Notes on a nanobody interface: a tryptophan loop beside a charged helical face

The target is a DUF982 domain-containing protein from the Rhizobium/Agrobacterium group, and the binder is a nanobody. Both the structures and the outcomes described here were computed; nothing was measured in a laboratory. Residues are numbered sequentially along each chain as shown, not by an antibody scheme.

Target sequence: MESGTNGSNFNLIGWRSSNVTSSIKRVFRPLRFDREGNGCIFIGSVEDAIEFVADSWPVRAGEAYENALQACIDGINDRISPNAVRQILYSSATAAGLHVSE

Starting binder sequence: EVQLVESGGGLVQPGGSLRLSCAASGFTIRLYTMAWFRQAPGKEREFVAESASGVAPNYGASVVGRFTMSRDDSKNTVYLQMNSLRAEDTAVYYCAAGIRVGDEVIKPYWGQGTLVTVSS

Predicted complex (target, then binder):
């Protein structure tokens, strides 16, 4: 009845609130993001980058945000390399005024 | 601050039509997979349609050919045109937004729903 294989409920399987899962992360040389007075965080994989952009980006609109999110989506779907994600994330974060360093 | 607000639900006779809207705020939908789900009383939530920007929509088997999903990324809004309505289409219709990863959609936002009643 629910979650049957006849097609009507099958597509619900893909919609969940879990983080991106992978036994092998798409790693890149970490970027450091500083928070004023609150320490720093390091983002060193495409999986971590998508979580960061989706949850922690200050304004979820505009060109910088969309470029960052698009790069993460392309990387997690293996359309661009992890290093390409890193480069776009760095430039987009800089354009958005985030304190990011290598 | 992220919000999805459905509207356009109501009472309609069998064979009739309704158009649902879902307005998003607090994020831009352009890079998100947007979807419609529905839940009839006493039943599990059922997939209705999904649309990613630049990709043809997918539909649930029970609605294909009768429902059409569209999106207007410039208005941050998605729509569900429901034609040839049947009593079995009676449900609360929910808008959802998430990030497509392969065969999965993660980080979903859900709306509160809008009621569609198709009188028999």
């Amino acid at each position: 009845m629910e979650s049957g294989t006849n097609g009507s409920n099958f597509n619900l399987i893909g919609w969940r609130s879990s983080n991106v899962t992978s036994s092998i992360k798409r790693v890149f040389r970490p970027l450091r993001f500083d928070r004023e007075g609150n320490g720093c965080i390091f983002i060193g994989s495409v999986e971590d980058a998508i979580e960061f952009v989706a949850d922690s980006w200050p304004v979820r609109a505009g060109e910088a945000y969309e470029n960052a999110l698009q790069a993460c989506i392309d990387g997690i779907n293996d359309r661009i390399s992890p290093n390409a994600v890193r480069q776009i994330l760095y430039s987009s974060a800089t354009a958005a005024g985030l304190h990011v360093s290598e | 601050e992220v919000q999805l607000v459905e509207s356009g639900g109501g009472l309609v006779q069998p064979g009739g039509s309704l158009r649902l809207s879902c307005a998003a705020s607090g994020f831009t939908i352009r890079l998100y997979t947007m979807a419609w789900f529905r839940q009839a009383p006493g039943k599990e939530r059922e997939f209705v349609a999904e649309s990613a920007s630049g990709v043809a929509p997918n539909y649930g088997a029970s609605v294909v050919g009768r429902f059409t999903m569209s999106r207007d990324d410039s208005k941050n809004t998605v729509y569900l045109q429901m034609n040839s309505l049947r009593a079995e289409d009676t449900a609360v219709y929910y808008c959802a937004a998430g990030i497509r990863v392969g065969d999965e959609v993660i980080k979903p936002y859900w709306g509160q729903g809008t009621l569609v009643t198709v009188s028999s």

The site poses a mixed chemical problem. One part is a target loop running from L12 to V20, where the large aromatic W15 sits close to the positively charged R16. The other part is helical, and there greasy residues (I50, L69, I73, I76) are interspersed with acids (E51, D55, E66). A binder must cover the greasy surface without leaving the charges unanswered.

In the starting model, the binder's CDR1 lay over target residues R60, A61, Y65, E66, L69 and Q70, with R30 forming a salt bridge to E66. Its CDR3 did most of the remaining work: K107 paired with E51 and D55, E104 paired with R16, and several small or greasy residues covered W15 and the isoleucines. Each variant below is compared with the baseline, meaning the best design so far.

1. D103T. This change in CDR3 replaced an acid with a small, uncharged polar residue. In the baseline, D103 made only marginal contact with target G14. With D103T in place, the binder was predicted to bind the target about as well as before, so the baseline was kept. The new T103 packed against target F10. The likely reason for so small an effect is that the old side chain had little contact to lose.

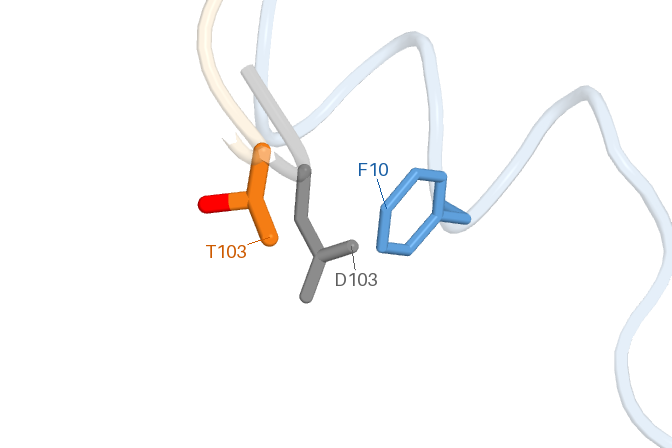
Close-up of D103T, with the old side chain in gray, the new one in orange and target residue F10 in blue. Only one of the repeated predictions is pictured each time, with dashes for its possible hydrogen bonds; a bond that most other predictions lack is treated as absent in the text.

2. G26T/P108T. Two changes were made together. G26, in CDR1, had only a slight contact with target R60, while P108, in CDR3, packed against target W15, R16 and S17. When G26T/P108T was introduced into the baseline, predicted binding to the target improved, and both changes were carried forward. T26 still only grazed R60, and T108 kept W15 but not the packing on R16 and S17. The hydrogen bond from the binder's Y32 to target Y65 disappeared. The listed contacts do not explain the gain, and the pair cannot be split to say which change mattered.

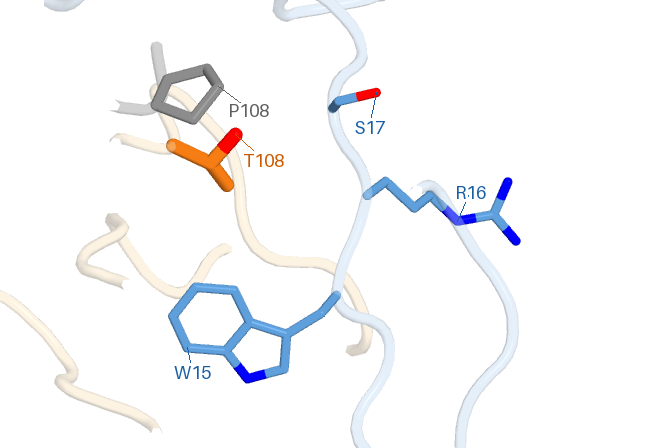
Close-up of P108T, with target residues W15, R16 and S17.

3. L31P. In CDR1, L31 packed against target E66, L69 and Q70. Binder with L31P: a stronger predicted hit than the baseline, and the proline was carried forward. The pose shifted. P31 kept E66 and L69 but gave up Q70; nearby, T28 and R30 now packed on E66, and Y32 regained its hydrogen bond to Y65. The cost was the packing of I99 on target I50. Proline is compact and conformationally restricted, which may have helped CDR1 settle over the helix.

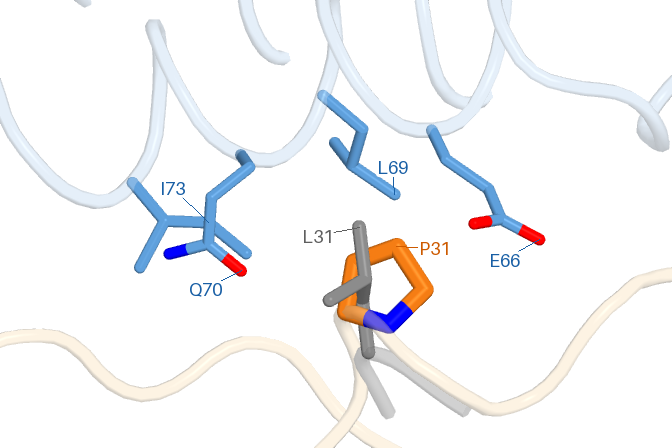
Close-up of L31P, with target residues E66, L69, Q70 and I73.

4. V105P. By this stage V105, in CDR3, packed on target W15 and made backbone-to-backbone hydrogen bonds with G14 and R16. With V105P in place, the binder was predicted to bind the target far worse, and the baseline stood. The pose shifted, and P105 packed on G14 and S18 with neither backbone bond remaining. R100 and G102 also lost their backbone bonds to N77. New contacts appeared, including I106 on I50 and a hydrogen bond from Y109 to D55, but they did not compensate. Proline has no backbone N–H, so a strand-like pairing here was probably harder to keep.

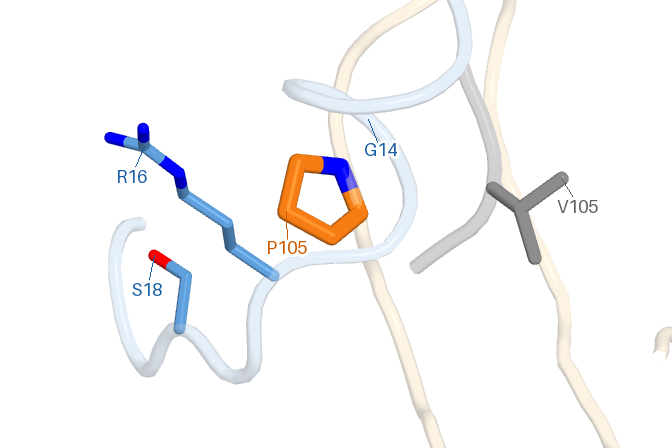
Close-up of V105P, with the old binder laid onto the new pose and target residues G14, R16 and S18 drawn.

5. E104M/T108Y. Both changes were in CDR3. E104 formed a salt bridge with target R16. T108 packed on W15, and it bonded to the backbone of R16 through both its own backbone and its side chain. When E104M/T108Y was introduced into the baseline, predicted binding to the target declined sharply, and neither change was kept. The model gave no trustworthy placement for the variant, so its new contacts cannot be described. Methionine carries no charge and cannot replace the salt bridge, which may be part of the problem, but the share due to T108Y is unknown.

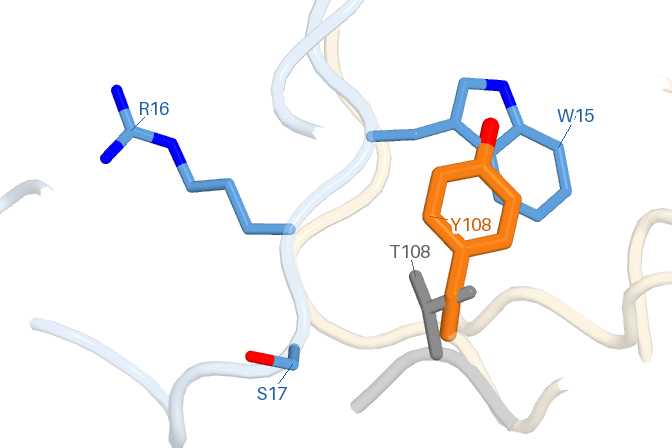
Close-up of T108Y, with the variant laid onto the earlier design's pose and target residues W15, R16 and S17 drawn.

6. T33Y. T33, in CDR1, packed on target W15. Binder with T33Y: a far weaker predicted hit than the baseline, which was retained. Y33 still packed on W15, so the aromatic partner itself was not lost. Instead, contacts elsewhere went missing: F37 no longer packed on L12, nor K107 on A54. Tyrosine is much larger than threonine, and the likeliest reading is that its bulk disturbed the fit around W15.

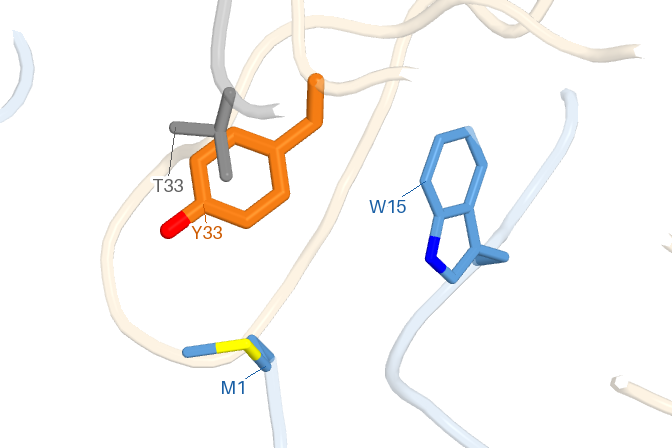
Close-up of T33Y, with target residues M1 and W15.

7. V105I. This change returned to the CDR3 valine that packed on target W15 and paired with the backbones of G14 and R16. With V105I in place, the binder was predicted to bind the target worse, so valine stayed. I105 kept W15 and the backbone bond to G14, and added packing on G14, but the bond to R16 was gone. F47 gained contact with L12, and Y109 a hydrogen bond to D55. Isoleucine is only slightly larger than valine, so space here may be tight.

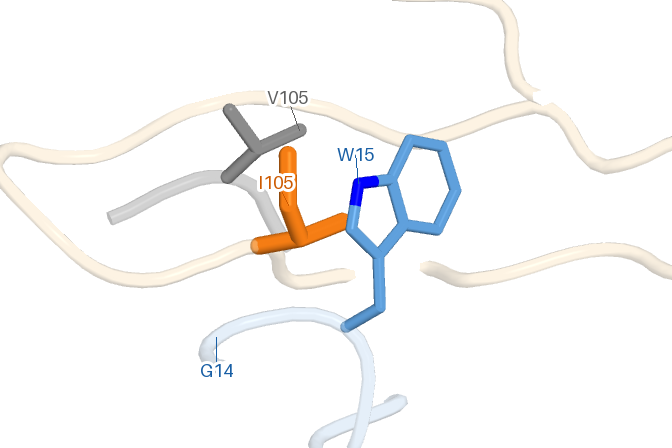
Close-up of V105I, with target residues G14 and W15.

8. I99T. I99, in CDR3, packed on target I73 on the helical face. When I99T was introduced into the baseline, predicted binding to the target fell far below it, and the isoleucine was kept. T99 still touched I73, but K107 and T108 both lost their backbone-to-backbone bonds with R16. Threonine is smaller and more polar than isoleucine, and so probably a poorer match for a greasy neighbor.

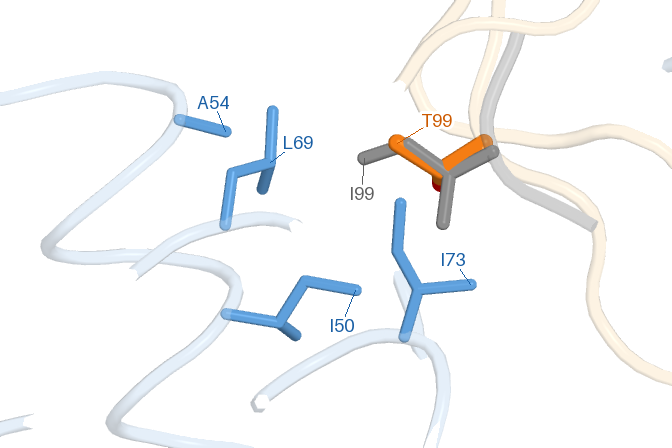
Close-up of I99T, with target residues I50, A54, L69 and I73.

9. K107V/T108D. In CDR3, K107 formed salt bridges with target E51 and D55, packed on E51 and A54, and hydrogen-bonded to R16, S18 and N19. T108 packed on W15 and bonded to the backbone of R16. Binder with K107V/T108D: a far weaker predicted hit than the baseline, which remained in place. The pose shifted. V107 packed on W15 and kept only the backbone bond to R16, while D108 sat near D55, an acid beside an acid. Losing a positive charge and adding a negative one near the target's acids plausibly hurt, though the two effects cannot be separated here.

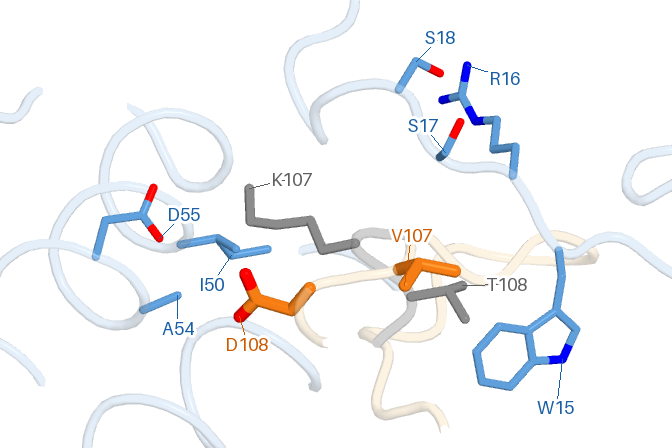
Close-up of K107V/T108D, with target residues W15, R16, S17, S18, I50, A54 and D55.

10. P31I. The CDR1 proline packed on target E66 and L69. With P31I in place, the binder was predicted to bind the target far worse, and the proline stayed. I31 touched E66, L69 and also Q70, so it made more local contact, not less. Elsewhere, F27 lost R60, T28 lost its packing on E66, and K107 lost its backbone bond to R16; Y109 gained a hydrogen bond to R60. The extra greasy contact evidently did not make up for losing proline's compact, restrained shape.

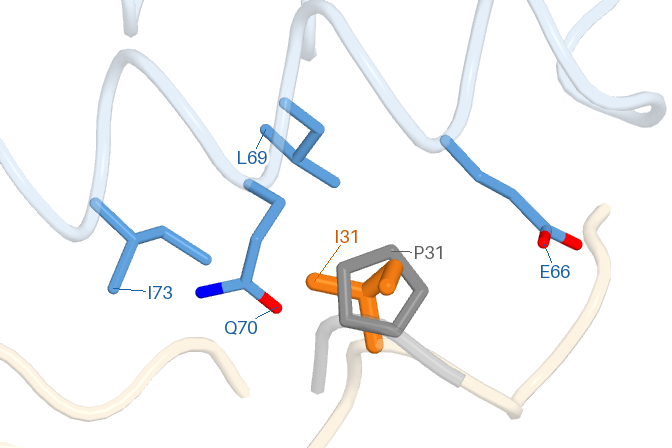
Close-up of P31I, with target residues E66, L69, Q70 and I73.

11. P31F. The same proline, with the same contacts to E66 and L69, was exchanged for a large aromatic residue. When P31F was introduced into the baseline, predicted binding to the target declined by a large margin, and the change was dropped. F31 also reached E66, L69 and Q70. Yet F27 lost its packing on R60, and T28 lost both its backbone bond to R60 and its packing on A61. As with isoleucine, added bulk probably came at the expense of the rest of CDR1.

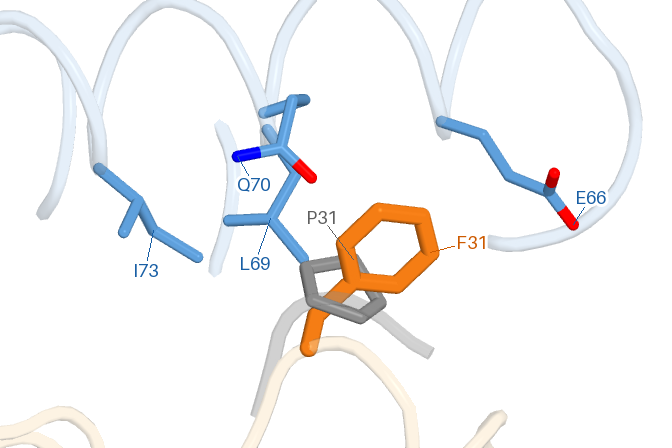
Close-up of P31F, with target residues E66, L69, Q70 and I73.

12. T28E/Y32T. Both changes were in CDR1. T28 hydrogen-bonded to target R60 and E66 and packed on A61, Y65 and E66; Y32 hydrogen-bonded to Y65 and packed on L69. Binder with T28E/Y32T: a far weaker predicted hit than the baseline, which was unchanged. No reliable placement emerged for either new residue. A glutamate near E66 would risk repulsion, and threonine lacks tyrosine's aromatic ring, but the pair does not show which loss was greater.

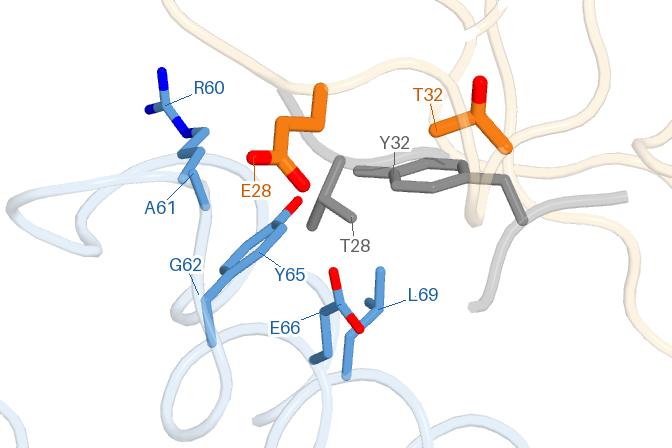
Close-up of T28E/Y32T, with target residues R60, A61, G62, Y65, E66 and L69.

13. A97I. A97, in CDR3, only brushed target W15. With A97I in place, the binder was predicted to bind the target about equally well, and the baseline was kept. I97 touched W15 just as lightly. The larger greasy side chain found no substantial new surface, which fits the flat result.

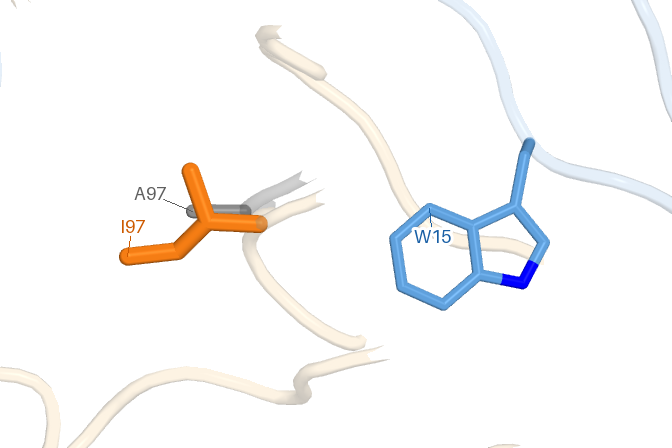
Close-up of A97I, with target residue W15.

14. R100S. R100, in CDR3, made a hydrogen bond to target N77 through its own backbone, with no side-chain contact listed. When R100S was introduced into the baseline, predicted binding to the target declined, and arginine was retained. S100 kept the backbone bond; the only recorded loss was F47's packing on I13, some way off. These contacts do not explain the decline.

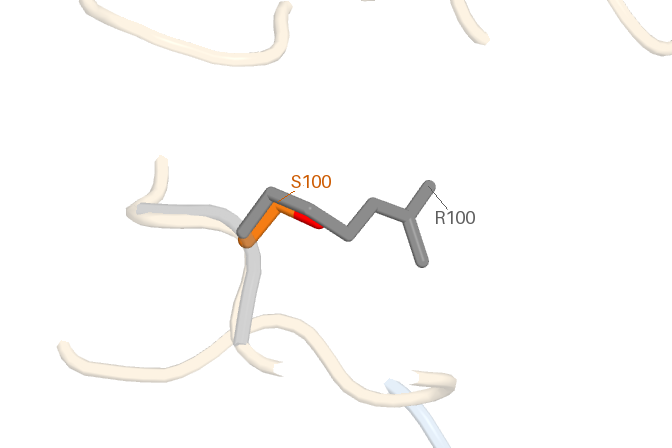
Close-up of R100S, where no target residue is close enough to be drawn.

15. K107V/T108F. This paired the earlier lysine-to-valine change with a different partner. The baseline K107 bridged E51 and D55, and T108 held W15 and the backbone of R16. Binder with K107V/T108F: a weaker predicted hit than the baseline, so neither change was adopted. The pose shifted: V107 packed on W15 and R16 and kept its backbone bond to R16, F108 packed on V20, E51 and A54, and Y109 bonded to the backbone of A54. Valine cannot replace lysine's salt bridges. The decline was smaller than with K107V/T108D, suggesting that aspartate was the worse companion at 108.

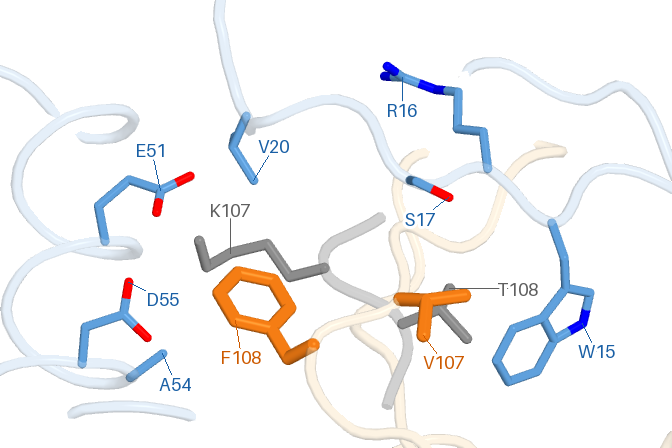
Close-up of K107V/T108F, with target residues W15, R16, S17, V20, E51, A54 and D55.

16. R100N. The baseline arginine again offered its backbone bond to target N77. With R100N in place, the binder was predicted to bind the target worse, and R100 stayed. N100 kept that bond and added a hydrogen bond to R16, but the pose shifted and E104 lost its salt bridge with R16. F27's packing on R60 and F47's on I13 also went. Trading a salt bridge for a neutral hydrogen bond may explain part of the decline.

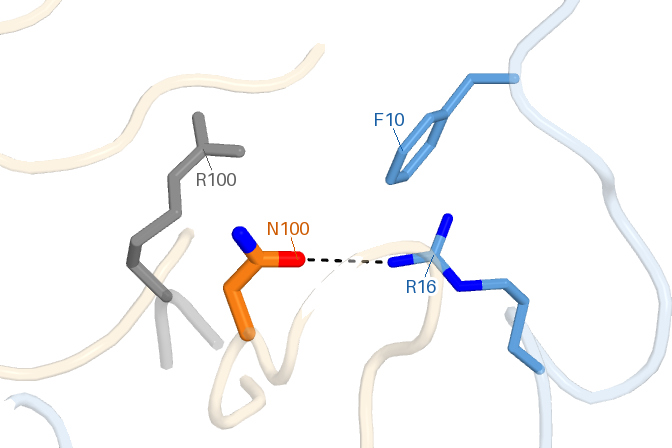
Close-up of R100N, with target residues F10 and R16.

The overall best was therefore the design carrying G26T, P108T and L31P, predicted to bind far better than the starting nanobody.

Final binder sequence: EVQLVESGGGLVQPGGSLRLSCAASTFTIRPYTMAWFRQAPGKEREFVAESASGVAPNYGASVVGRFTMSRDDSKNTVYLQMNSLRAEDTAVYYCAAGIRVGDEVIKTYWGQGTLVTVSS

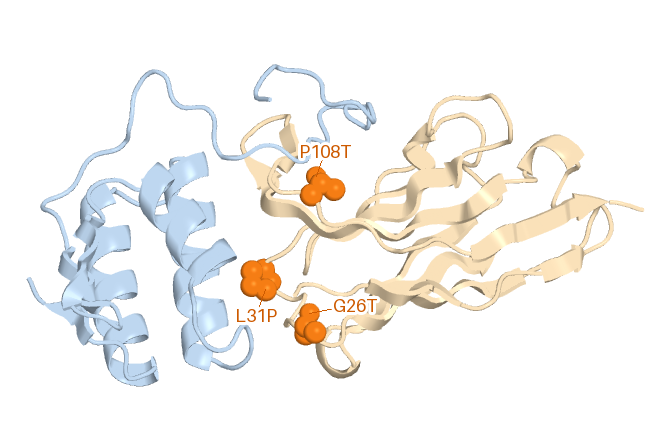
The whole final complex, with the target in pale blue, the binder in pale orange and the side chains that differ from the start as orange spheres.

What does this target want from a binder? Around W15, the predictions favor modest side chains: threonine at 33 over tyrosine, and valine at 105 over isoleucine or proline. Position 105 also pairs with the target's backbone at G14 and R16, so proline is best avoided there. On the helical face, they favor a greasy isoleucine at 99, facing I73, over threonine.

Charge should be matched. Lysine at 107 answers E51 and D55, and both variants that lost it were predicted to be weaker, though each also changed 108. At 108 itself, threonine sits in the best design; aspartate, close to D55, looks like the poorest choice. Glutamate at 104 opposes R16, and R30 opposes E66, but the first was changed only alongside T108Y and the second was never changed.

In CDR1, proline at 31 was favored over leucine, isoleucine and phenylalanine, even though all three touched more of the target. T28 and Y32 appear worth keeping, with the caution that they were changed only together. Arginine at 100 was favored over serine and asparagine for reasons the contacts leave unclear, while 103 and 97 tolerated the single change tried at each. The broader lesson is that, in these predictions, a larger side chain with more local contact did not help when the surrounding contacts gave way.